# Reading a nanobody interface with a molybdopterin-binding protein

The starting design is a 116-residue nanobody (VHH) that sits against two loops and a strand of a molybdopterin-binding protein from Coriobacteriia. The target sequence may be just one domain of that protein.

Target: MIPPVQGAAGQVLHLKGTAYDFGHRIAAIQFSLDEGEHWTTRPTEGTSDYQNVVWTLDFTPPRAGTYRMHVRSVNERGEASPQPALVEFDIR

Starting nanobody: EVKLVESGGGLVQPGGSLRLSCAASGSTDIIVRTGWYRQTPGKQRDLVADIKRDGRTTYGDSVKGRFTISRDNTKNTVYLQMNSLKPEDTAVYYCYGRDDGYVLYWGQGTQVTVSS

Here is the predicted structure of the unmutated complex.
């Protein structure tokens, strides 16, 4: 279990992680703050079928409180990873 | 500010039923989704069910057909009817709400134990 990311309202938070899909190129990373109802897409660059992709994502929470973000990868065939990663935030 | 208070947990035999309640107070107009997660020790919280402001519902795969979420807007209360309970449903059940600014609110949790 990853501890919640700490931050402040208005602070830009820099997230990073890795993604891999054996036999397929990772084309994008998607994230959702609303339990998967809406996903924001961030394309990935310079990737190949057999490399881990290091992704980065900036998030600026507008208000103090607790937030929960789901992050998933999307491969070149449009297939999203089946189990999104979970990132929690405690924002003052 | 929004406060969420759960009730209705307890001990029940396999095959039995329980009804959980989650009463919301405070600035409830801003809440766009309310529901339940559950957690066993050492594991992630799993979605059980939620209900959106427009009435659409979502259920976790392991509870579909057995659990029903509903809402009484006059009481600002969301209910989880749990039927055909199994030992694997044993967990702490947390009410949660999410507002239109993506902020989450959590209740303190209520224990549900399904055991012979």
């Amino acid at each position: 279990m990853i501890p919640p990311v700490q931050g402040a309202a208005g602070q830009v938070l820099h997230l990073k992680g890795t993604a891999y899909d054996f036999g397929h190129r990772i084309a994008a990373i998607q994230f959702s703050l609303d339990e998967g109802e809406h996903w924001t897409t961030r394309p990935t660059e310079g990737t190949s079928d057999y490399q881990n992709v290091v992704w980065t994502l900036d998030f600026t929470p507008p208000r103090a409180g607790t937030y929960r973000m789901h992050v998933r990868s999307v491969n070149e065939r449009g297939e999203a990873s089946p189990q999104p990663a979970l990132v929690e935030f405690d924002i003052r | 500010e929004v406060k969420l208070v759960e009730s209705g947990g307890g001990l029940v035999q396999p095959g039995g039923s329980l009804r959980l309640s989650c009463a919301a107070s405070g600035s409830t107009d801003i809440i766009v989704r309310t529901g339940w997660y559950r957690q066993t020790p050492g594991k992630q919280r799993d979605l059980v069910a939620d209900i959106k402001r427009d009435g659409r519902t979502t259920y976790g795969d392991s509870v579909k057909g057995r659990f029903t979420i509903s809402r009484d807007n006059t009481k600002n209360t969301v209910y989880l009817q749990m039927n055909s309970l199994k030992p694997e449903d044993t967990a702490v059940y947390y009410c949660y709400g999410r507002d239109d600014g993506y902020v989450l609110y959590w209740g303190q949790g209520t224990q549900v134990t399904v055991s012979s």

Numbering runs sequentially along each chain, with no antibody scheme. The nanobody's Arg33, Lys52, Arg56 and Arg98 face an acidic target loop containing Asp34, Glu35 and Glu37. In CDR3, Asp99 pairs with the target's Arg63, while Tyr102, Val103 and Leu104 lie along the target strand from Gly65 to Arg68.

All structures and effects on binding here are computed, and none are measured. Each round modifies the baseline, meaning the best design so far, and is compared with it.

## CDR1 and CDR2 at the acidic loop

Round 1 changes CDR2 threonine 58 to lysine, which is predicted to be harmless but no help. Thr58 has no consistent target contact, and the lysine only grazes the target's Glu35. Elsewhere, the binder's Arg56 loses its salt bridge to the target's Glu37. The added charge seems too peripheral to matter, and the baseline stays.

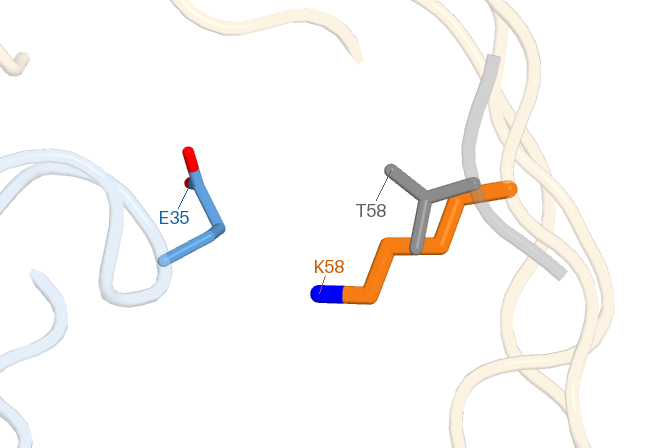
Threonine 58 to lysine near the target's Glu35, with the old side chain in gray, the new one in orange and target residues in blue. The close-ups each come from a single predicted structure, whose polar contacts are dashed; some don't hold up in repeat predictions, and the text doesn't count them.

In round 2, CDR1 arginine 33 becomes lysine, and the design is predicted to bind more tightly. Both residues form salt bridges with the target's Glu35 and Glu37, though the lysine gives up packing against Glu35. The contacts don't explain the gain, but a compact amino group may fit between these acids more easily than a broad guanidinium. Lys33 joins the baseline.

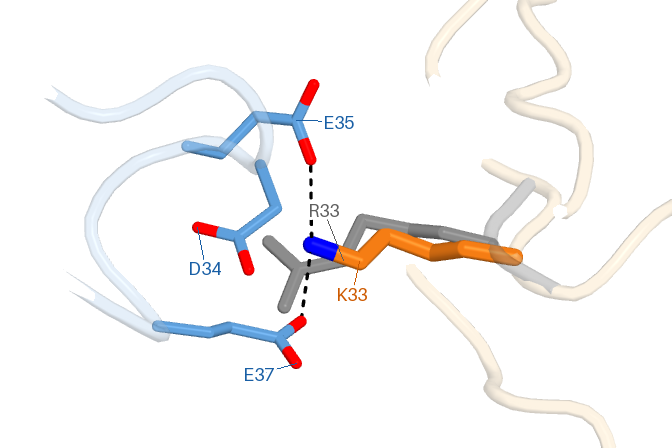
Arginine 33 to lysine, with the target's Asp34, Glu35 and Glu37.

## CDR3 and its surroundings

Round 3 takes CDR3 valine 103 to proline, which is predicted to be very harmful. The valine rests against the target's Gly65 and Tyr67, whereas the proline variant cannot be placed with confidence. Proline restricts the backbone and lacks an amide hydrogen, so it may distort the segment that pairs with the target strand. Valine stays.

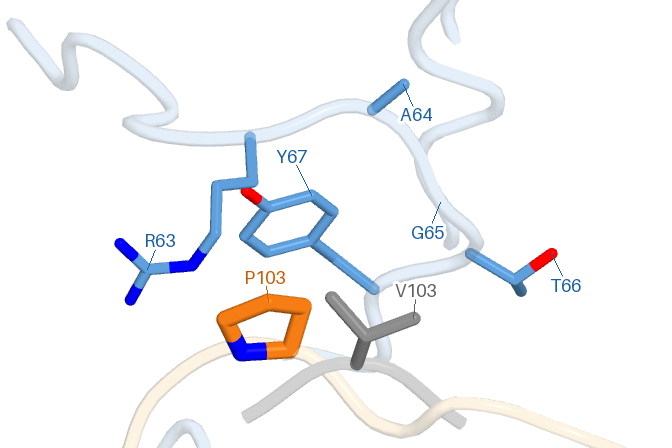
Valine 103 to proline beside target residues Arg63 through Tyr67.

Round 4 combines lysine 52 to glycine in CDR2 with glycine 101 to histidine in CDR3. Together they are expected to reduce affinity. The histidine packs against the target's Pro62 and Arg63 and hydrogen bonds to Arg63, which glycine only brushed. However, position 52 loses its light contact with the target's Glu37, and the binder's Lys33 and Arg98 lose their salt bridges to Glu35. Those losses may outweigh the gains, but neither substitution can be blamed alone, and both are dropped.

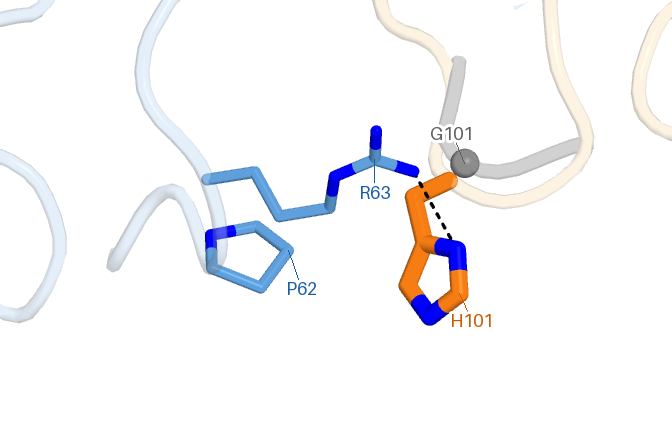
Glycine 101 to histidine, with the target's Pro62 and Arg63.

Round 5 pairs CDR2 arginine 56 to phenylalanine with glycine 101 to aspartate, a combination expected to enhance affinity. Neither residue at 56 holds a steady target contact. Asp101 packs against the target's Pro62 and forms a salt bridge with Arg63, where the binder's Val103 now packs too. The new charge pair is the more obvious explanation, although it is not tested separately. Both substitutions carry forward.

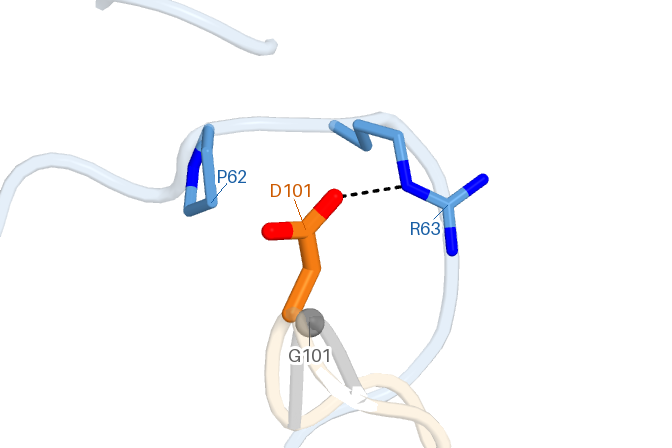
Glycine 101 to aspartate, with the target's Pro62 and Arg63.

Changing tyrosine 96 to tryptophan at the base of CDR3, in round 6, leaves predicted affinity about the same. The larger ring turns a glancing contact with the target's Glu35 into real packing. Extra aromatic surface against a charged side chain apparently earns little, and the tyrosine is kept.

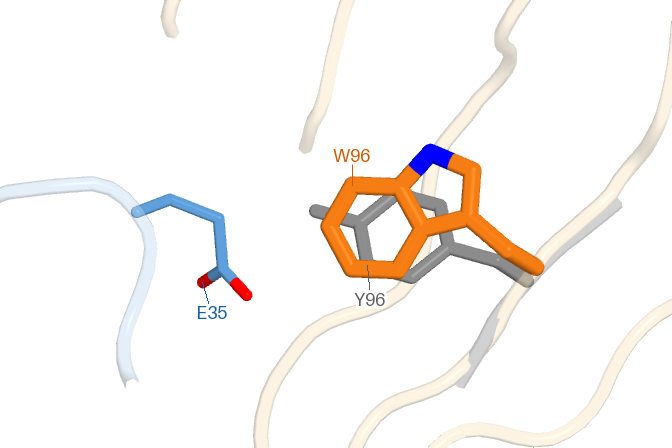
Tyrosine 96 to tryptophan beside the target's Glu35.

## The charge pairs

Round 7 returns lysine 33 to arginine, and the result is predicted to bind much more weakly. In this baseline, the lysine bridges the target's Glu35 and Glu37 and hydrogen bonds to the Asp34 backbone. Arginine keeps only the Glu37 bridge, and the binder's Arg98 loses its own bridge to Glu37. As in round 2, the shape of the charged group seems to matter, so Lys33 remains.

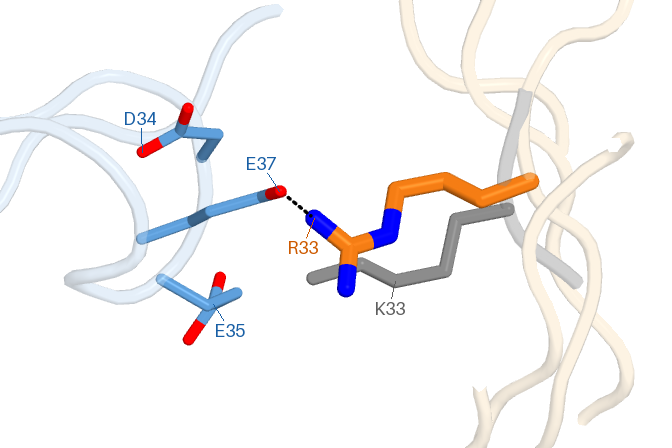
Lysine 33 to arginine, with the target's Asp34, Glu35 and Glu37.

In round 8, CDR3 aspartate 99 to glutamate is expected to reduce affinity sharply. The salt bridge to the target's Arg63 survives, but the binder's Asp101 comes off Pro62 and its Lys33 loses the hydrogen bond to the Asp34 backbone. The extra methylene may force the loop to shift, though these small losses don't fully explain the penalty. Aspartate is retained.

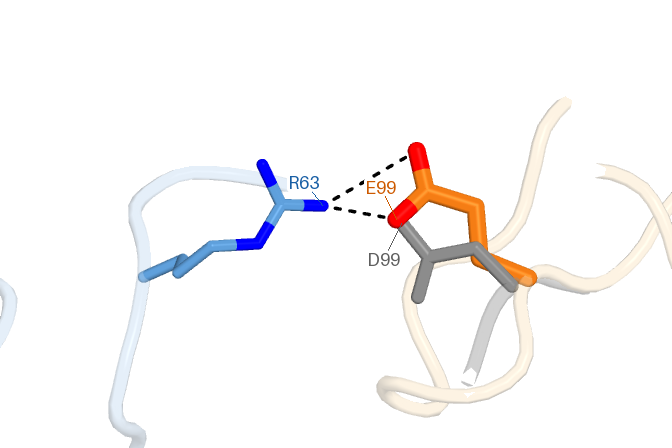
Aspartate 99 to glutamate opposite the target's Arg63.

## Along the target strand

Round 9, valine 103 to isoleucine, is predicted to be harmful. Isoleucine keeps the packing against the target's Arg63 and Tyr67 and adds Gly65, but the binder's Asp101 loses its packing with Pro62. The added bulk may nudge the neighboring loop out of place, and the baseline keeps valine.

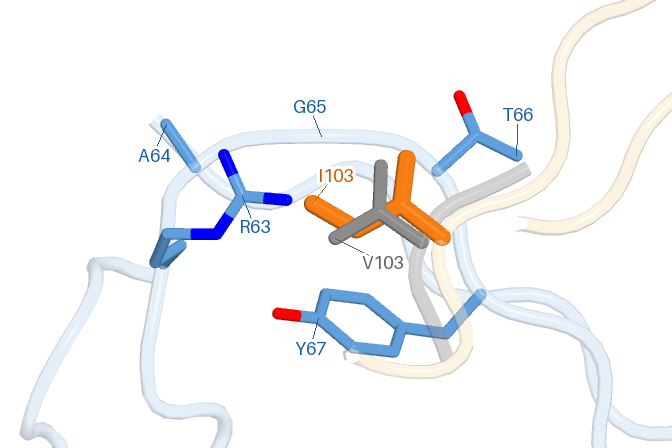
Valine 103 to isoleucine beside target residues Arg63 through Tyr67.

For round 10, CDR3 leucine 104 becomes threonine, which is predicted to be helpful. Leucine makes a backbone-to-backbone hydrogen bond with the target's Thr66 and packs against Arg68. Threonine keeps both, packs against Tyr67, and adds hydrogen bonds with the backbone and side chain of Thr66. Nearby, the binder's Tyr96 hydrogen bonds to Glu35 and its Trp106 settles against Arg68. A small, beta-branched residue with a hydroxyl seems well suited to this polar strand edge, and Thr104 enters the baseline.

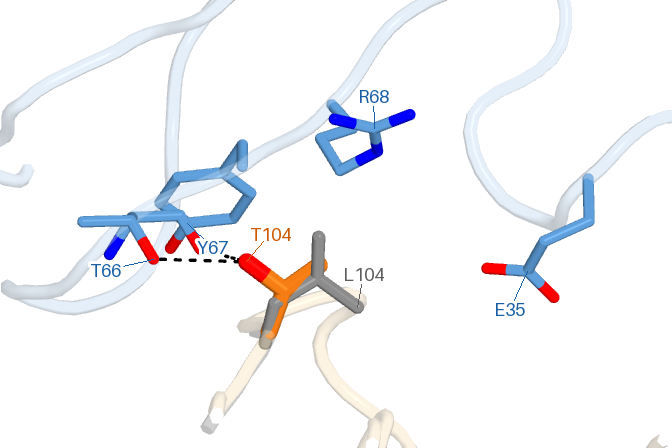
Leucine 104 to threonine, with the target's Glu35, Thr66, Tyr67 and Arg68.

Round 11 takes threonine 104 to histidine, and this variant is predicted to bind more weakly. The backbone pairing with the target's Thr66 and the packing against Arg68 persist, and histidine reaches Glu35 with a hydrogen bond. It gives up the other Thr66 bonds and the Tyr67 packing, however. Polarity alone is apparently not enough without threonine's short reach, so threonine stays.

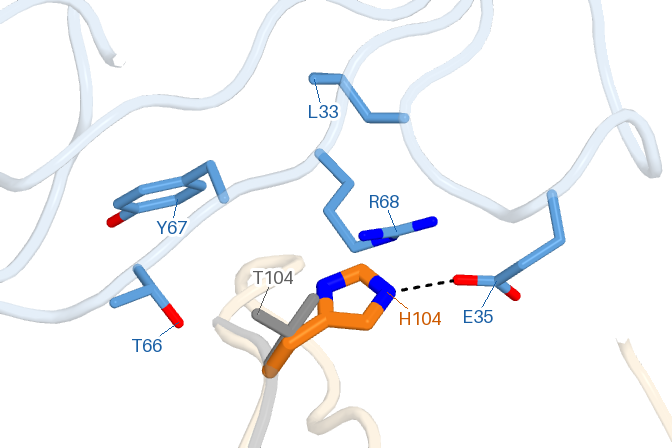
Threonine 104 to histidine, with the target's Leu33, Glu35, Thr66, Tyr67 and Arg68.

## CDR3 at Arg63 and Glu35

Aspartate 99 to arginine, in round 12, is predicted to be very harmful. The salt bridge with the target's Arg63 gives way to two positive charges close together. The binder's Asp101 also leaves Pro62, and its Tyr96 loses hold of Glu35, suggesting that repulsion disturbs the wider loop. The substitution is dropped.

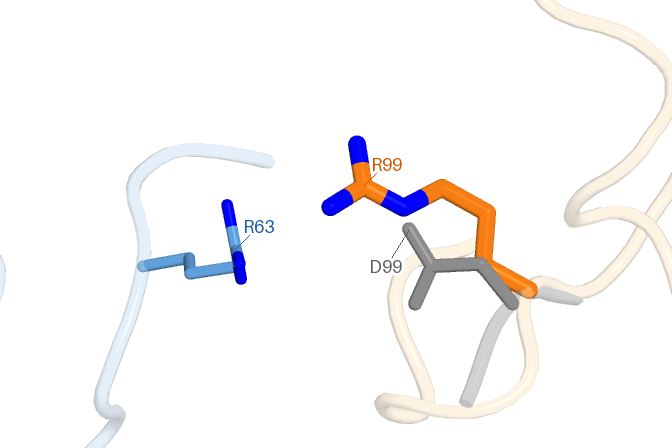
Aspartate 99 to arginine opposite the target's Arg63.

Round 13 changes CDR1 isoleucine 30 to leucine and CDR3 arginine 98 to methionine, and a large reduction in affinity is expected. Position 30 loses only a faint contact with the target's Arg63. Methionine still packs against the target's Asp34 but cannot replace the arginine's salt bridges to Glu35 and Glu37, and the binder's Lys33 loses its Glu35 bridge as well. The missing charge is the likelier cause, though the pair is only tested together. Neither is kept.

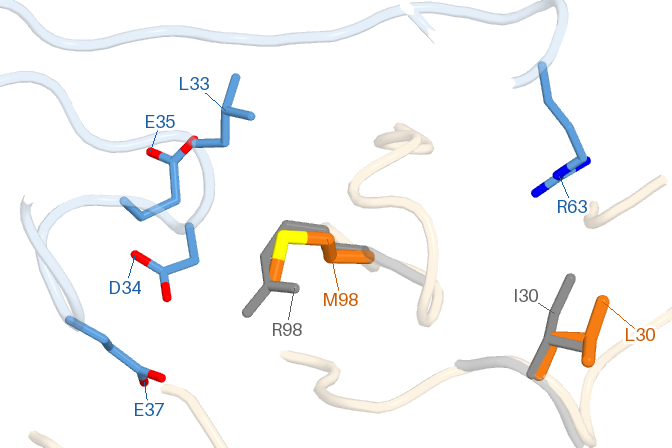
Arginine 98 to methionine and isoleucine 30 to leucine, with the target's Leu33, Asp34, Glu35, Glu37 and Arg63.

In round 14, tyrosine 96 to arginine is predicted to be harmless, with no real gain. A salt bridge replaces the tyrosine's hydrogen bond to the target's Glu35, and the packing there remains. But the new charge also sits near the target's Arg68, and the binder's Thr104 loses some of its bonding to Thr66. These effects plausibly cancel, and the baseline is unchanged.

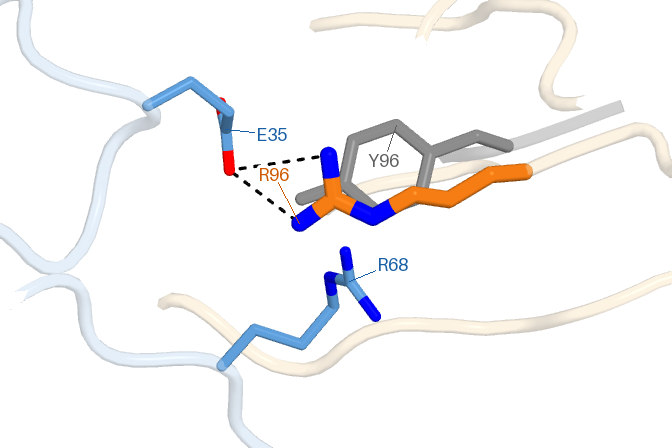
Tyrosine 96 to arginine, with the target's Glu35 and Arg68.

Round 15 makes the substitution tyrosine 96 to aspartate, for a design predicted to bind far more weakly. The hydrogen bond and packing with the target's Glu35 vanish, leaving one carboxylate near another. The binder's Lys52 and Arg98 also lose packing against the acidic loop. Since tryptophan and arginine are tolerated, the trouble is probably the negative charge, the short side chain or both. Tyr96 stays.

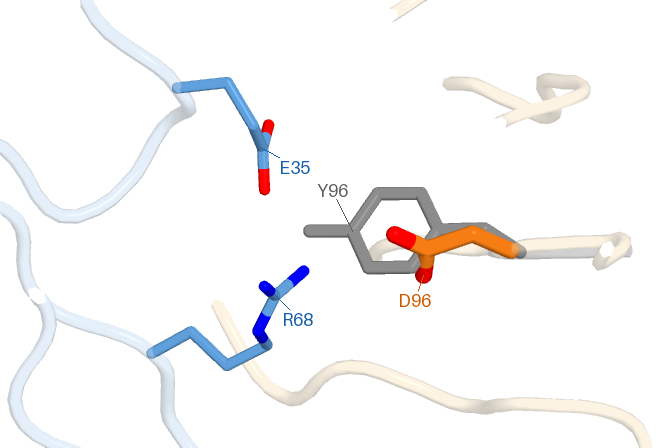
Tyrosine 96 to aspartate, with the target's Glu35 and Arg68.

## CDR3 side chains around the target's Tyr67

Round 16 changes tyrosine 102 to glycine and tyrosine 105 to lysine, both in CDR3. The pair is predicted to be severely harmful. In the baseline, Tyr102 packs against the target's Leu33, Asp34 and Tyr67, while Tyr105 just brushes Arg63. The variant has no reliable pose to inspect. Losing the ring that spans loop and strand is a plausible cause, but the lysine may contribute, and both are discarded.

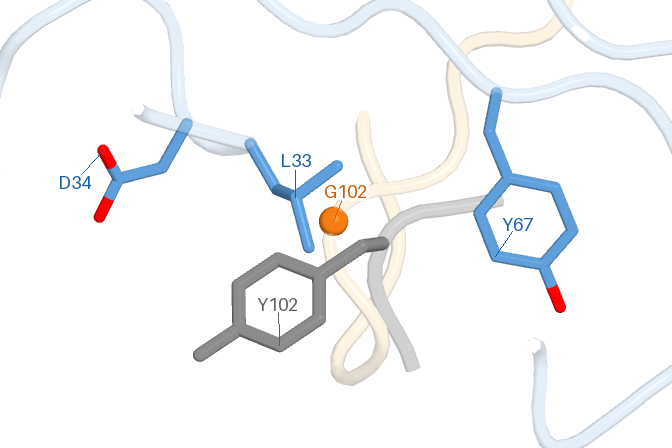
Tyrosine 102 to glycine, overlaid on the baseline pose, with the target's Leu33, Asp34 and Tyr67.

With valine 103 to leucine, round 17 is expected to reduce affinity. Both side chains pack against the target's Arg63, Gly65 and Tyr67, so the contacts offer no explanation. Taken with the isoleucine result, this suggests a space best filled by something as small as valine, which is kept.

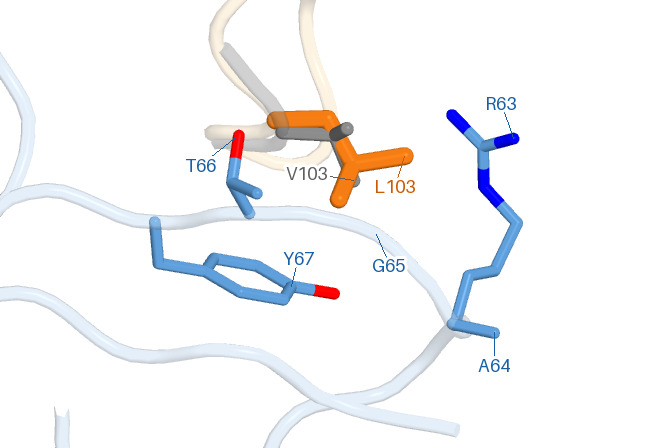
Valine 103 to leucine beside target residues Arg63 through Tyr67.

Round 18 combines tyrosine 96 to asparagine with valine 103 to tyrosine, and much weaker binding is predicted. The original residues contact the target's Glu35 and its Arg63, Gly65 and Tyr67, respectively, but no dependable pose emerges for the variant. A large ring at 103 may not fit, and asparagine may be too short to stand in for Tyr96. The effects cannot be separated, and neither substitution carries forward.

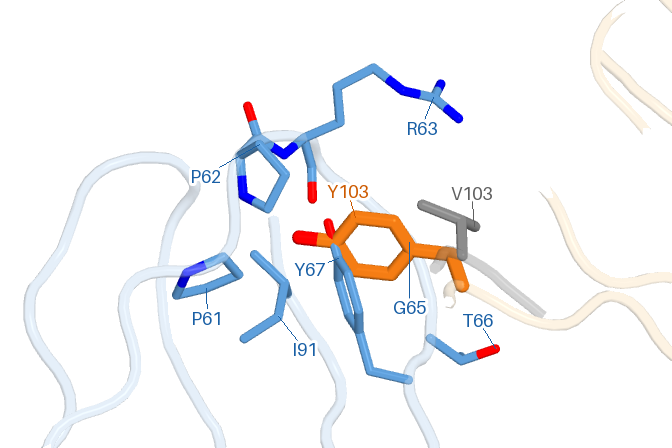
Valine 103 to tyrosine, overlaid on the baseline pose, with target residues including Pro62, Arg63, Gly65 and Tyr67.

## The Arg63 contact

Round 19 changes aspartate 99 to alanine, which is predicted to be harmful. Alanine loses the salt bridge and only skims the target's Arg63, while the binder's Tyr96 and Asp101 lose their contacts with Glu35 and Pro62. The penalty is smaller than with glutamate or arginine, so a missing side chain may be less disruptive here than an overlong one. Asp99 stays.

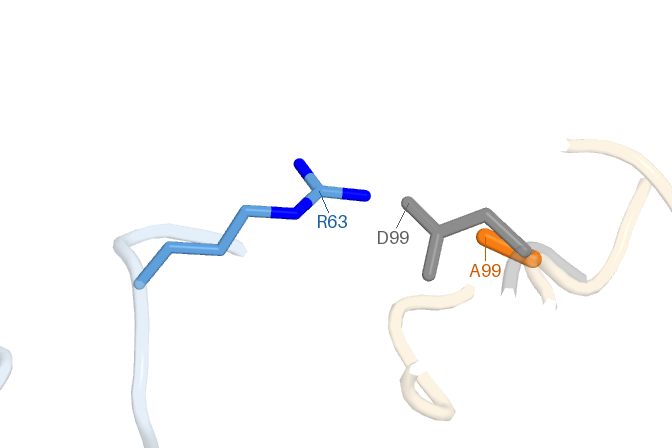
Aspartate 99 to alanine opposite the target's Arg63.

## What the predictions favor for this target

The best design overall comes from round 10 and carries arginine 33 to lysine, arginine 56 to phenylalanine, glycine 101 to aspartate and leucine 104 to threonine. It is predicted to bind far more tightly than the starting design, with a confidently modelled interface.

Final nanobody: EVKLVESGGGLVQPGGSLRLSCAASGSTDIIVKTGWYRQTPGKQRDLVADIKRDGFTTYGDSVKGRFTISRDNTKNTVYLQMNSLKPEDTAVYYCYGRDDDYVTYWGQGTQVTVSS

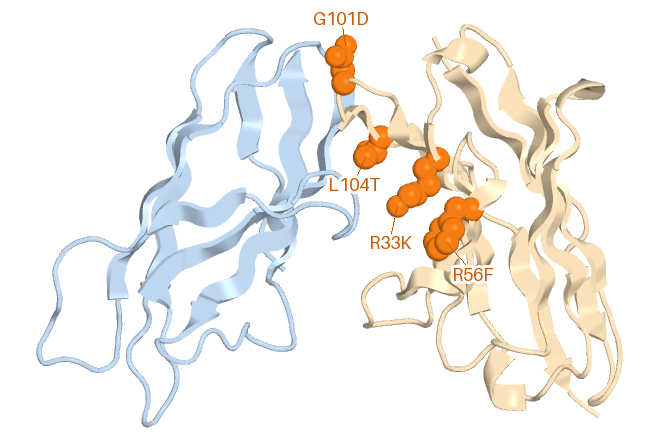
The whole final complex, with the target in pale blue, the binder in pale orange and side chains that differ from the start as orange spheres.

At the target's Glu35 and Glu37, the predictions favor well-placed positive charges. Lysine does better than arginine at binder position 33, supported by Arg98 and Lys52, although those two are only changed alongside other substitutions. Position 96 accepts tyrosine, tryptophan or arginine, but an aspartate there should be avoided.

At the target's Arg63, they favor short acidic side chains. Binder position 99 prefers aspartate, and lengthening it or reversing its charge costs more than trimming it to alanine. Asp101 adds another salt bridge, though its predicted benefit cannot be separated from that of Phe56.

Along the target strand, they favor small, beta-branched binder residues: valine at 103 for packing and threonine at 104 for hydrogen bonding to the target's Thr66. The binder's Tyr102, which packs against both the strand and the acidic loop, also looks worth keeping. Avoid proline or extra bulk at 103, and larger residues such as leucine or histidine at 104.